Client: The target is a thioredoxin family protein from Plebeiobacterium: MQTVTTHHEFEEKTNNNQGVIFYFSHDECSVCKVLLPKINEMVEEHFPYMQLCYCNIKLSPELAAQNRIFAVPSILVYFEEKPYFQFSRNLSISELKNAITRPYQMIFG

The starting nanobody, numbered sequentially along its chain, is: QVQLQESGGGLVQPGGSLRLSCAASGSISSLLSVGWYRQPPGKQREWVATIFRTGKTNYADSVKGRFAISRDNAKNTVYLQMNDLKPEDTAVYYCNAKHRKDESWGQGTQVTVSS

Here is the predicted structure of the unmutated complex.
């Protein structure tokens, strides 16, 4: 899983991947530590062509603010260079999966 | 990981053309993407172009309309056709391949655009 720190790295990921999931967290978030492996497992099983990226909001506060990320955990989903979904704190794995399934199938087949 | 080898760099006059090749040690048809990056002298490496497994292409604004990325799955090779070259295109050009979570980089090929 790749880490994104700078705006340049963020733009590079959105430009170089047709599907990207950004997971916003920090190392003091115990909920985030429990959720991340579950999200990763779901993505690997159902969406193998999506890239999952980690953003530490304490190291990248400007990147978080630019994307209107004000709480952790948060997820920002990009398809084809555009923001598609944003989820925050009360994140459901099945809700995330349901939101991604159709656009994923349309792009990857 | 797939191994990548770039070729086709050289010295060219402004307005000229070059075609870079990125040969892969294995099948490129299963890769998520293959792309080109460049590192201008004294600057950070920057993204240039990407071709995705689906065939879709994407370009940095600075090269759009002048560069074209393509691939030949039978030869396991990705190409970057560079037209209307400018002095600011001078850089070491690197090939990059992505497969799921893994990334591979080539060694680079020098492109110099000079009068």
């Amino acid at each position: 899983m790749q880490t994104v720190t700078t705006h340049h790295e963020f733009e590079e990921k959105t430009n170089n991947n047709q599907g990207v999931i950004f997971y916003f967290s920090h190392d003091e978030c115990s909920v985030c530590k429990v959720l991340l492996p579950k999200i990763n497992e779901m993505v690997e099983e159902h969406f193998p062509y999506m890239q999952l990226c980690y953003c530490n909001i304490k190291l990248s506060p400007e990147l978080a603010a630019q994307n209107r990320i004000f709480a952790v955990p948060s997820i920002l989903v990009y398809f084809e260079e555009k923001p598609y979904f944003q989820f925050s704190r009360n994140l459901s794995i099945s809700e995330l999966k349901n939101a991604i399934t159709r656009p994923y199938q349309m792009i990857f087949g | 990981q797939v191994q990548l080898q770039e070729s086709g760099g050289g010295l060219v006059q402004p307005g000229g053309s070059l075609r870079l090749s990125c040969a892969a040690s294995g099948s490129i048809s299963s890769l998520l993407s293959v792309g080109w990056y460049r590192q201008p002298p004294g600057k950070q490496r920057e993204w240039v172009a990407t071709i995705f497994r689906t065939g879709k292409t994407n370009y940095a604004d600075s090269v759009k309309g002048r560069f074209a990325i393509s691939r030949d799955n039978a030869k396991n090779t990705v190409y970057l056709q560079m037209n209307d070259l400018k002095p600011e295109d001078t850089a070491v050009y690197y090939c990059n391949a992505k497969h799921r979570k893994d990334e591979s980089w080539g060694q680079g090929t020098q492109v110099t655009v000079s009068s």

Where do they meet?

Consultant: The nanobody's framework and CDR2 meet the target's E12, N15 to Q18 and E81, while CDR1 and CDR3 reach toward its Y49 and Q51. All structures and changes in binding here are computed, not measured.

Client: Does the R100L variant, in CDR3, gain or lose affinity?

Consultant: Neither; predicted affinity is about unchanged, so R100 stays. Leucine rests against the target's P48 and Y49, but the backbone hydrogen bond to Q51 goes, as does binder R53's contact with Y49. These changes may cancel.

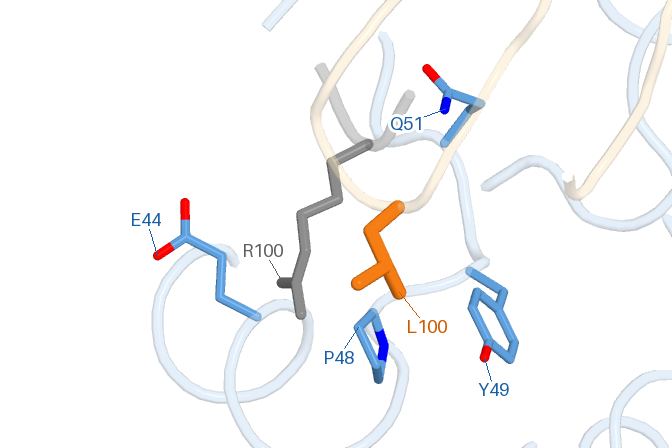
R100L near target E44, P48, Y49 and Q51, with the old side chain gray, the new orange and target residues blue. Here and below, any dashes link polar atoms that lie close in one sampled model; a bond that most other predictions lack is treated as absent in the text.

Client: I need a binder at least as good as the running best. Does F52T, in CDR2, clear that bar?

Consultant: No, it is predicted to fall far short. Phenylalanine lies across the target's N16, N17 and Q18; with threonine, no reliable complex emerges. A small polar side chain probably cannot replace that broad ring.

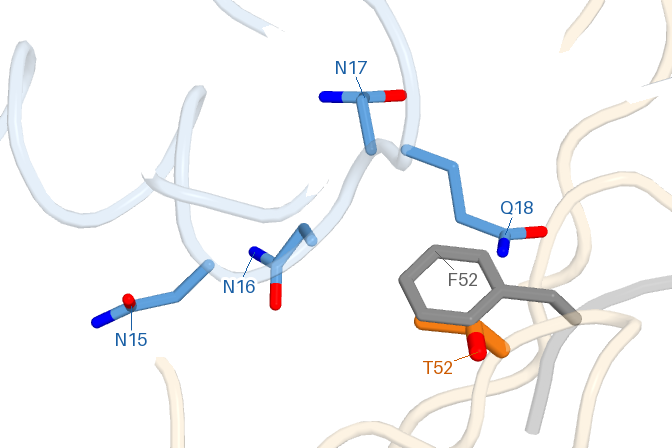
F52T beside target N15 to Q18.

Client: Would L32A, in CDR1, be worth keeping?

Consultant: Yes, predicted binding improves, and it becomes the running best. Both residues touch the target's Y49, so the contacts don't explain the gain. Perhaps a methyl group fits more easily beside that ring.

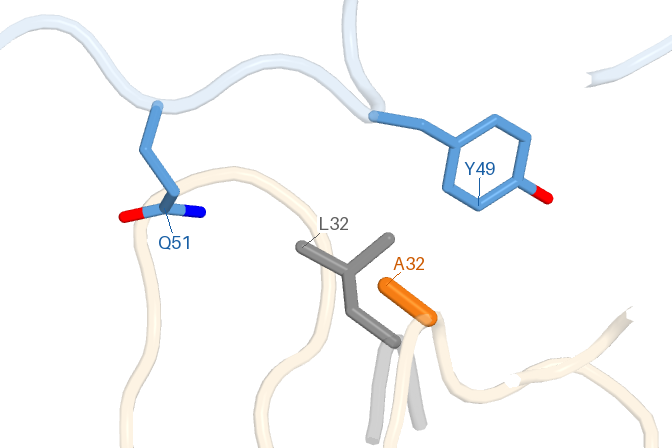
L32A near target Y49 and Q51.

Client: In the model, do T50Y and T54N, in CDR2, tighten or loosen the complex?

Consultant: They tighten the modelled complex, and both carry forward. Tyrosine sits against the target's N16, which threonine only grazes, and asparagine keeps the hydrogen bond to Q18. Binder Y37 and N58 gain hydrogen bonds to E12 and N15, respectively. Neither swap can be credited alone.

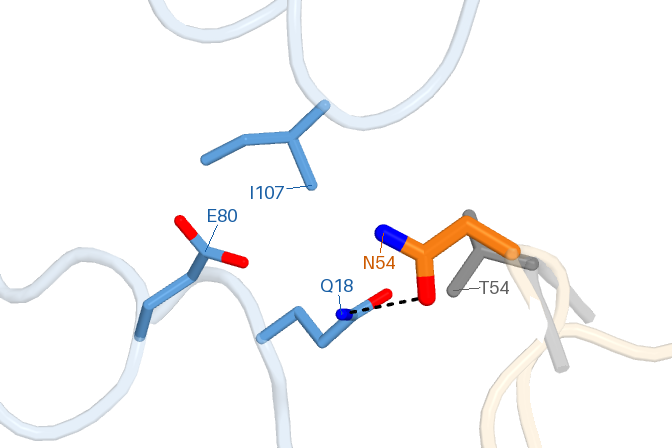
T54N near target Q18, E80 and I107.

Client: Do N54S and R100Q make this binder stickier?

Consultant: No, much less sticky in the prediction, so both are dropped. Serine still bonds to the target's Q18, and glutamine keeps arginine's contacts with P48 and Q51. Binder N58 loses a hydrogen bond to N15, but that hardly explains so large a decline.

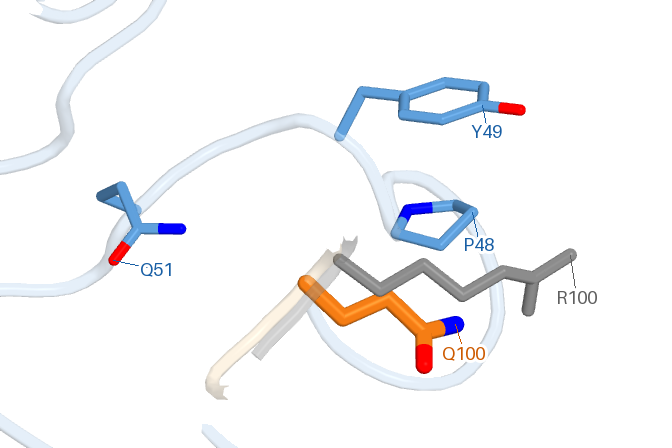
R100Q near target P48, Y49 and Q51.

Client: Is Y50T with F52L better, worse or the same as the running best?

Consultant: Far worse, as computed. The outgoing rings cover the target's N16 to Q18, and without them the binder has no dependable placement. Since earlier designs dock with T50, I suspect the loss of F52.

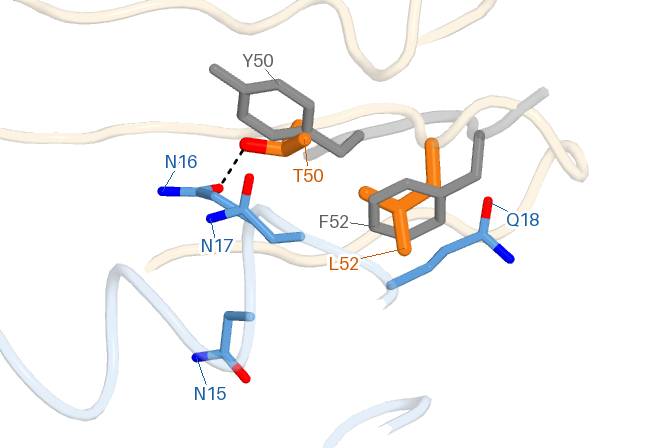
Y50T and F52L beside target N15 to Q18.

Client: Does the F52W and R100K variant gain or lose affinity?

Consultant: It loses a great deal of predicted affinity. F52's contacts with the target's N16 to Q18, and R100's with P48 and Q51, give way to an uncertain complex, although ring and charge are conserved. Tryptophan may be too bulky, but lysine could share the blame.

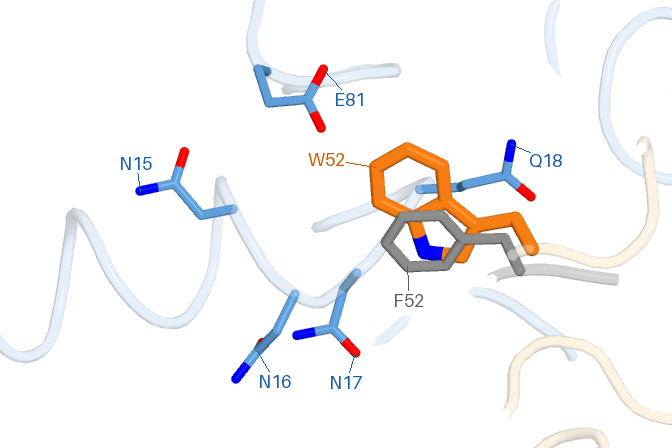
F52W near target N15 to Q18 and E81.

Client: Does R100G with K101N, in CDR3, at least match the running best?

Consultant: Yes, it is predicted to surpass it, and both swaps stay. Glycine keeps the bond to the target's Q51 and adds a backbone-to-backbone hydrogen bond with P48. Where lysine only brushes E44, asparagine nestles against M1 and L52, bonding to Q2 and L52's backbone. Together they may let the loop lie closer.

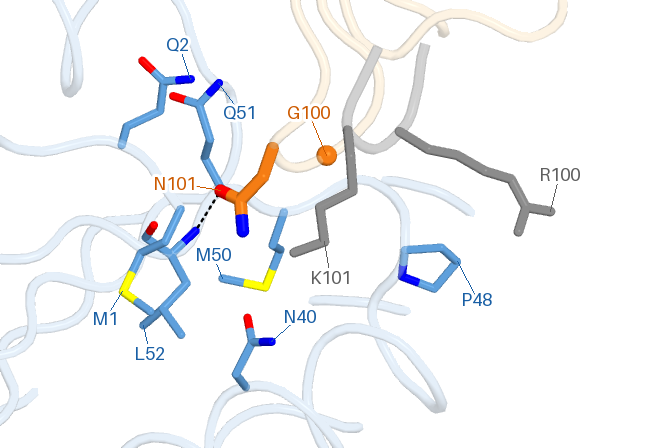
R100G and K101N amid target M1, Q2, P48, Q51 and L52.

Client: Would F52L with N54L be worth adopting?

Consultant: No, predicted binding declines sharply. L52 retains the target's Q18 but loses N16 and N17, and L54's hydrocarbon side chain cannot make asparagine's hydrogen bond to Q18. Binder K56 also loses its salt bridge with E80. Either swap could be responsible.

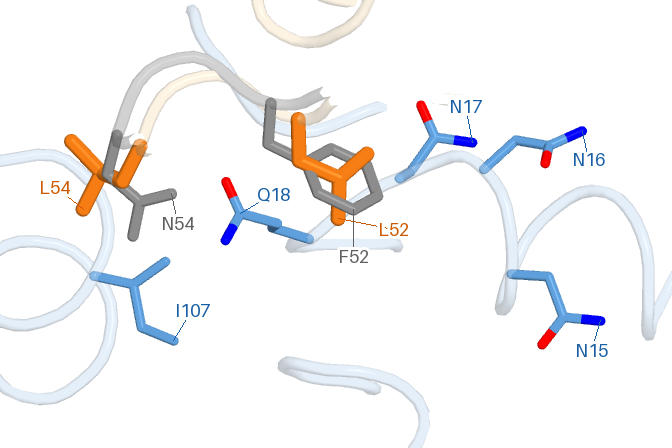
F52L and N54L near target N15 to Q18 and I107.

Client: Does T57I, in CDR2, tighten or loosen the complex?

Consultant: Neither; the modelled complex is about as tight, so T57 remains. Neither side chain touches the target consistently, which probably explains the tolerance. Binder N58 loses a hydrogen bond to N15 here too, at no evident cost.

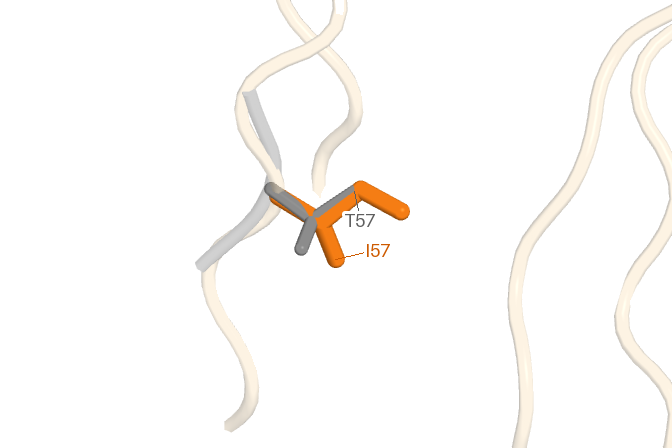
T57I, with no target residue close enough to draw.

Client: Does G100L make the binder stickier?

Consultant: No, it is predicted to be far less sticky, so glycine stays. Leucine touches the target's P48 and keeps the Q51 bond, but the backbone bond with P48 disappears, along with binder H99's contact with Y49. Glycine probably permits an approach that neither leucine nor arginine allows, which would explain why those two look equivalent earlier.

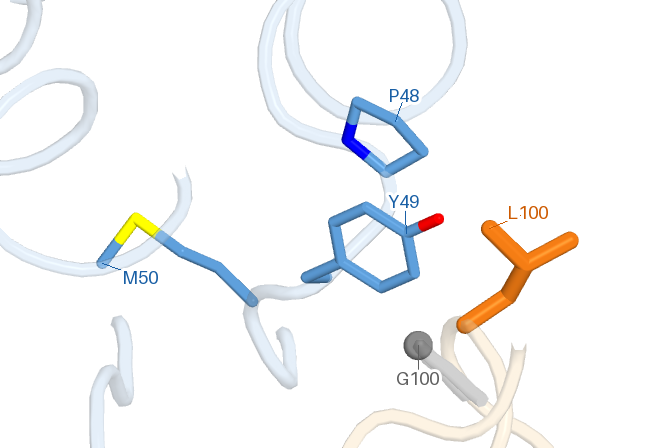
G100L beside target P48, Y49 and M50.

Client: How does Y50T with H99R, in CDR3, compare with the running best?

Consultant: Better in the prediction, so it takes over. Arginine lies against the target's Y49, as histidine does, while threonine only skims N16. Binder Y37 lets go of E12, but new hydrogen bonds link binder W47's backbone to E12, R53 to F108's backbone and K98 to N16. The gain may come from this resettling; neither swap is isolated.

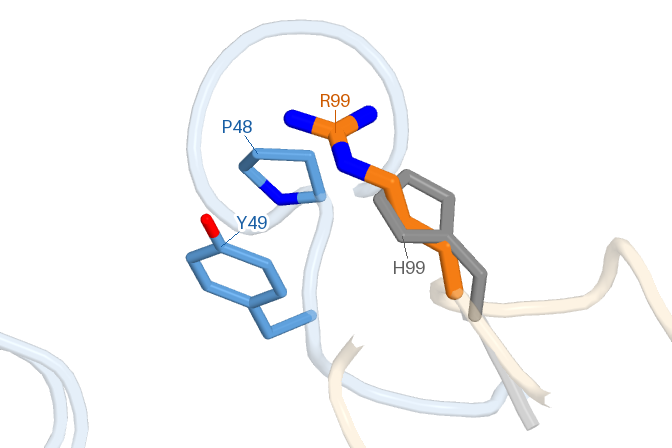
H99R beside target P48 and Y49.

Client: Does S33R in CDR1, with R53E in CDR2, gain or lose affinity?

Consultant: It loses heavily, by prediction. R33 presses on the target's N16, which serine hardly reaches, and bonds to N17. But glutamate forfeits R53's hold on Y49 and F108. A shorter, negative side chain cannot donate a hydrogen bond to a backbone carbonyl, a plausible cause, though R33 may also contribute.

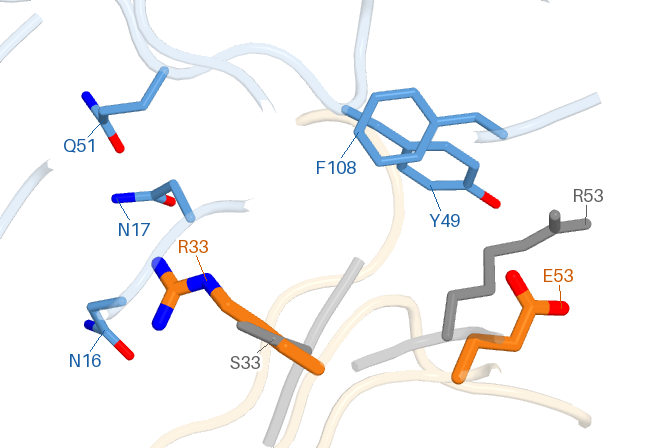
S33R and R53E near target N16, N17, Y49 and F108.

Client: Does A32I with R53S clear the bar of the running best?

Consultant: No, computed binding falls well short. Isoleucine touches the target's Y49 as alanine does, but serine loses R53's contacts with Y49 and F108. CDR3 also loses its hydrogen bonds to P48 and Q51. Missing reach at 53, added bulk at 32, or both could be at fault.

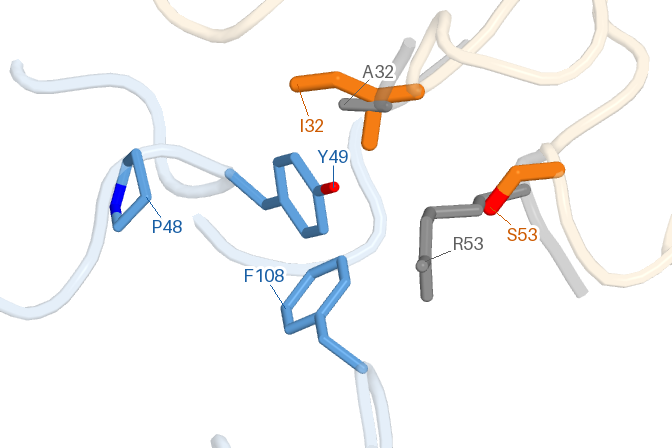
A32I and R53S near target P48, Y49 and F108.

Client: Would R99M be worth keeping?

Consultant: Not especially; predicted binding barely changes, and R99 stays. Methionine keeps the contact with the target's Y49 and adds P48, suggesting that positive charge is dispensable here.

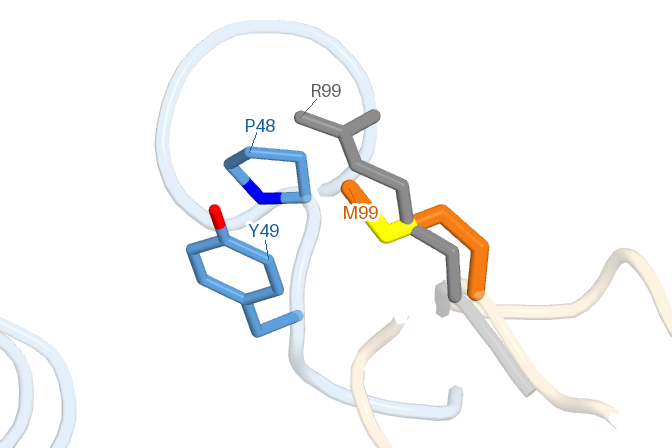
R99M beside target P48 and Y49.

Client: Do S30A, in CDR1, and R99K tighten or loosen the complex?

Consultant: Neither; modelled binding is about the same, so the running best stands. Serine and alanine both just graze the target's Y49, and lysine lies against it much as arginine does.

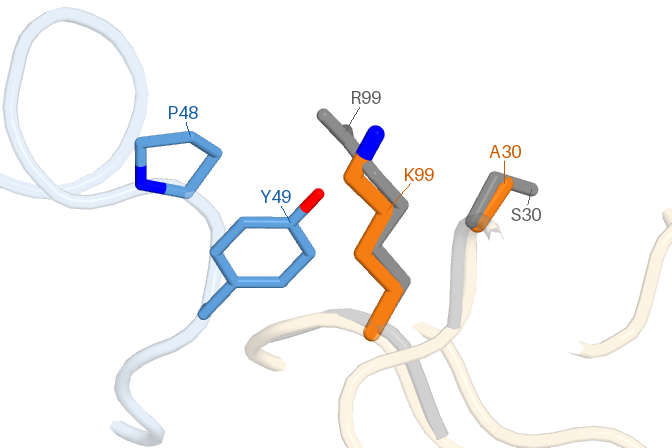
S30A and R99K near target P48 and Y49.

Client: Which design is best overall?

Consultant: The one carrying L32A, T54N, H99R, R100G and K101N, with position 50 back to threonine. It has a confidently modelled interface and is predicted to bind far better than the start: QVQLQESGGGLVQPGGSLRLSCAASGSISSLASVGWYRQPPGKQREWVATIFRNGKTNYADSVKGRFAISRDNAKNTVYLQMNDLKPEDTAVYYCNAKRGNDESWGQGTQVTVSS

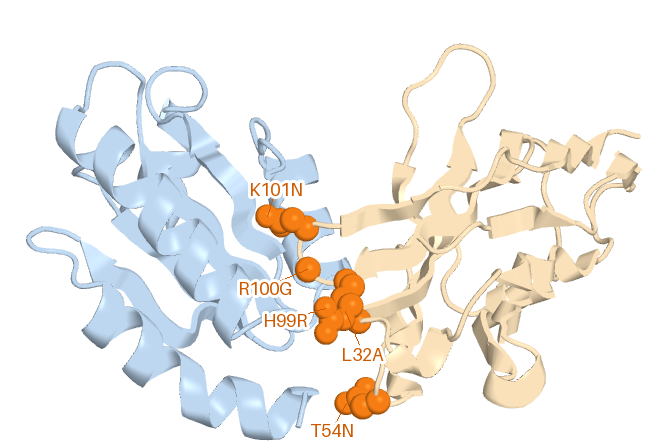
The final complex, target pale blue and binder pale orange, with side chains that differ from the start as orange spheres.

Client: What does this target want from a binder?

Consultant: The predictions favor phenylalanine at binder position 52, covering the target's N16 to Q18, with a hydrogen-bonding residue such as asparagine at 54. Framework Y37 and W47 support that patch, and binder K56 pairs with E80. Around the target's Y49, they favor alanine at 32, arginine at 53, which also reaches F108, and a long side chain at 99, charged or not. Along the target's P48 to L52, they favor glycine at 100 and asparagine at 101, making hydrogen bonds that involve the backbone. Positions 30 and 57 look tolerant.

They argue against threonine at 52 and leucine in place of G100. Other replacements for F52, short or acidic residues at 53 and leucine at 54 also look risky, though that evidence comes only from paired swaps.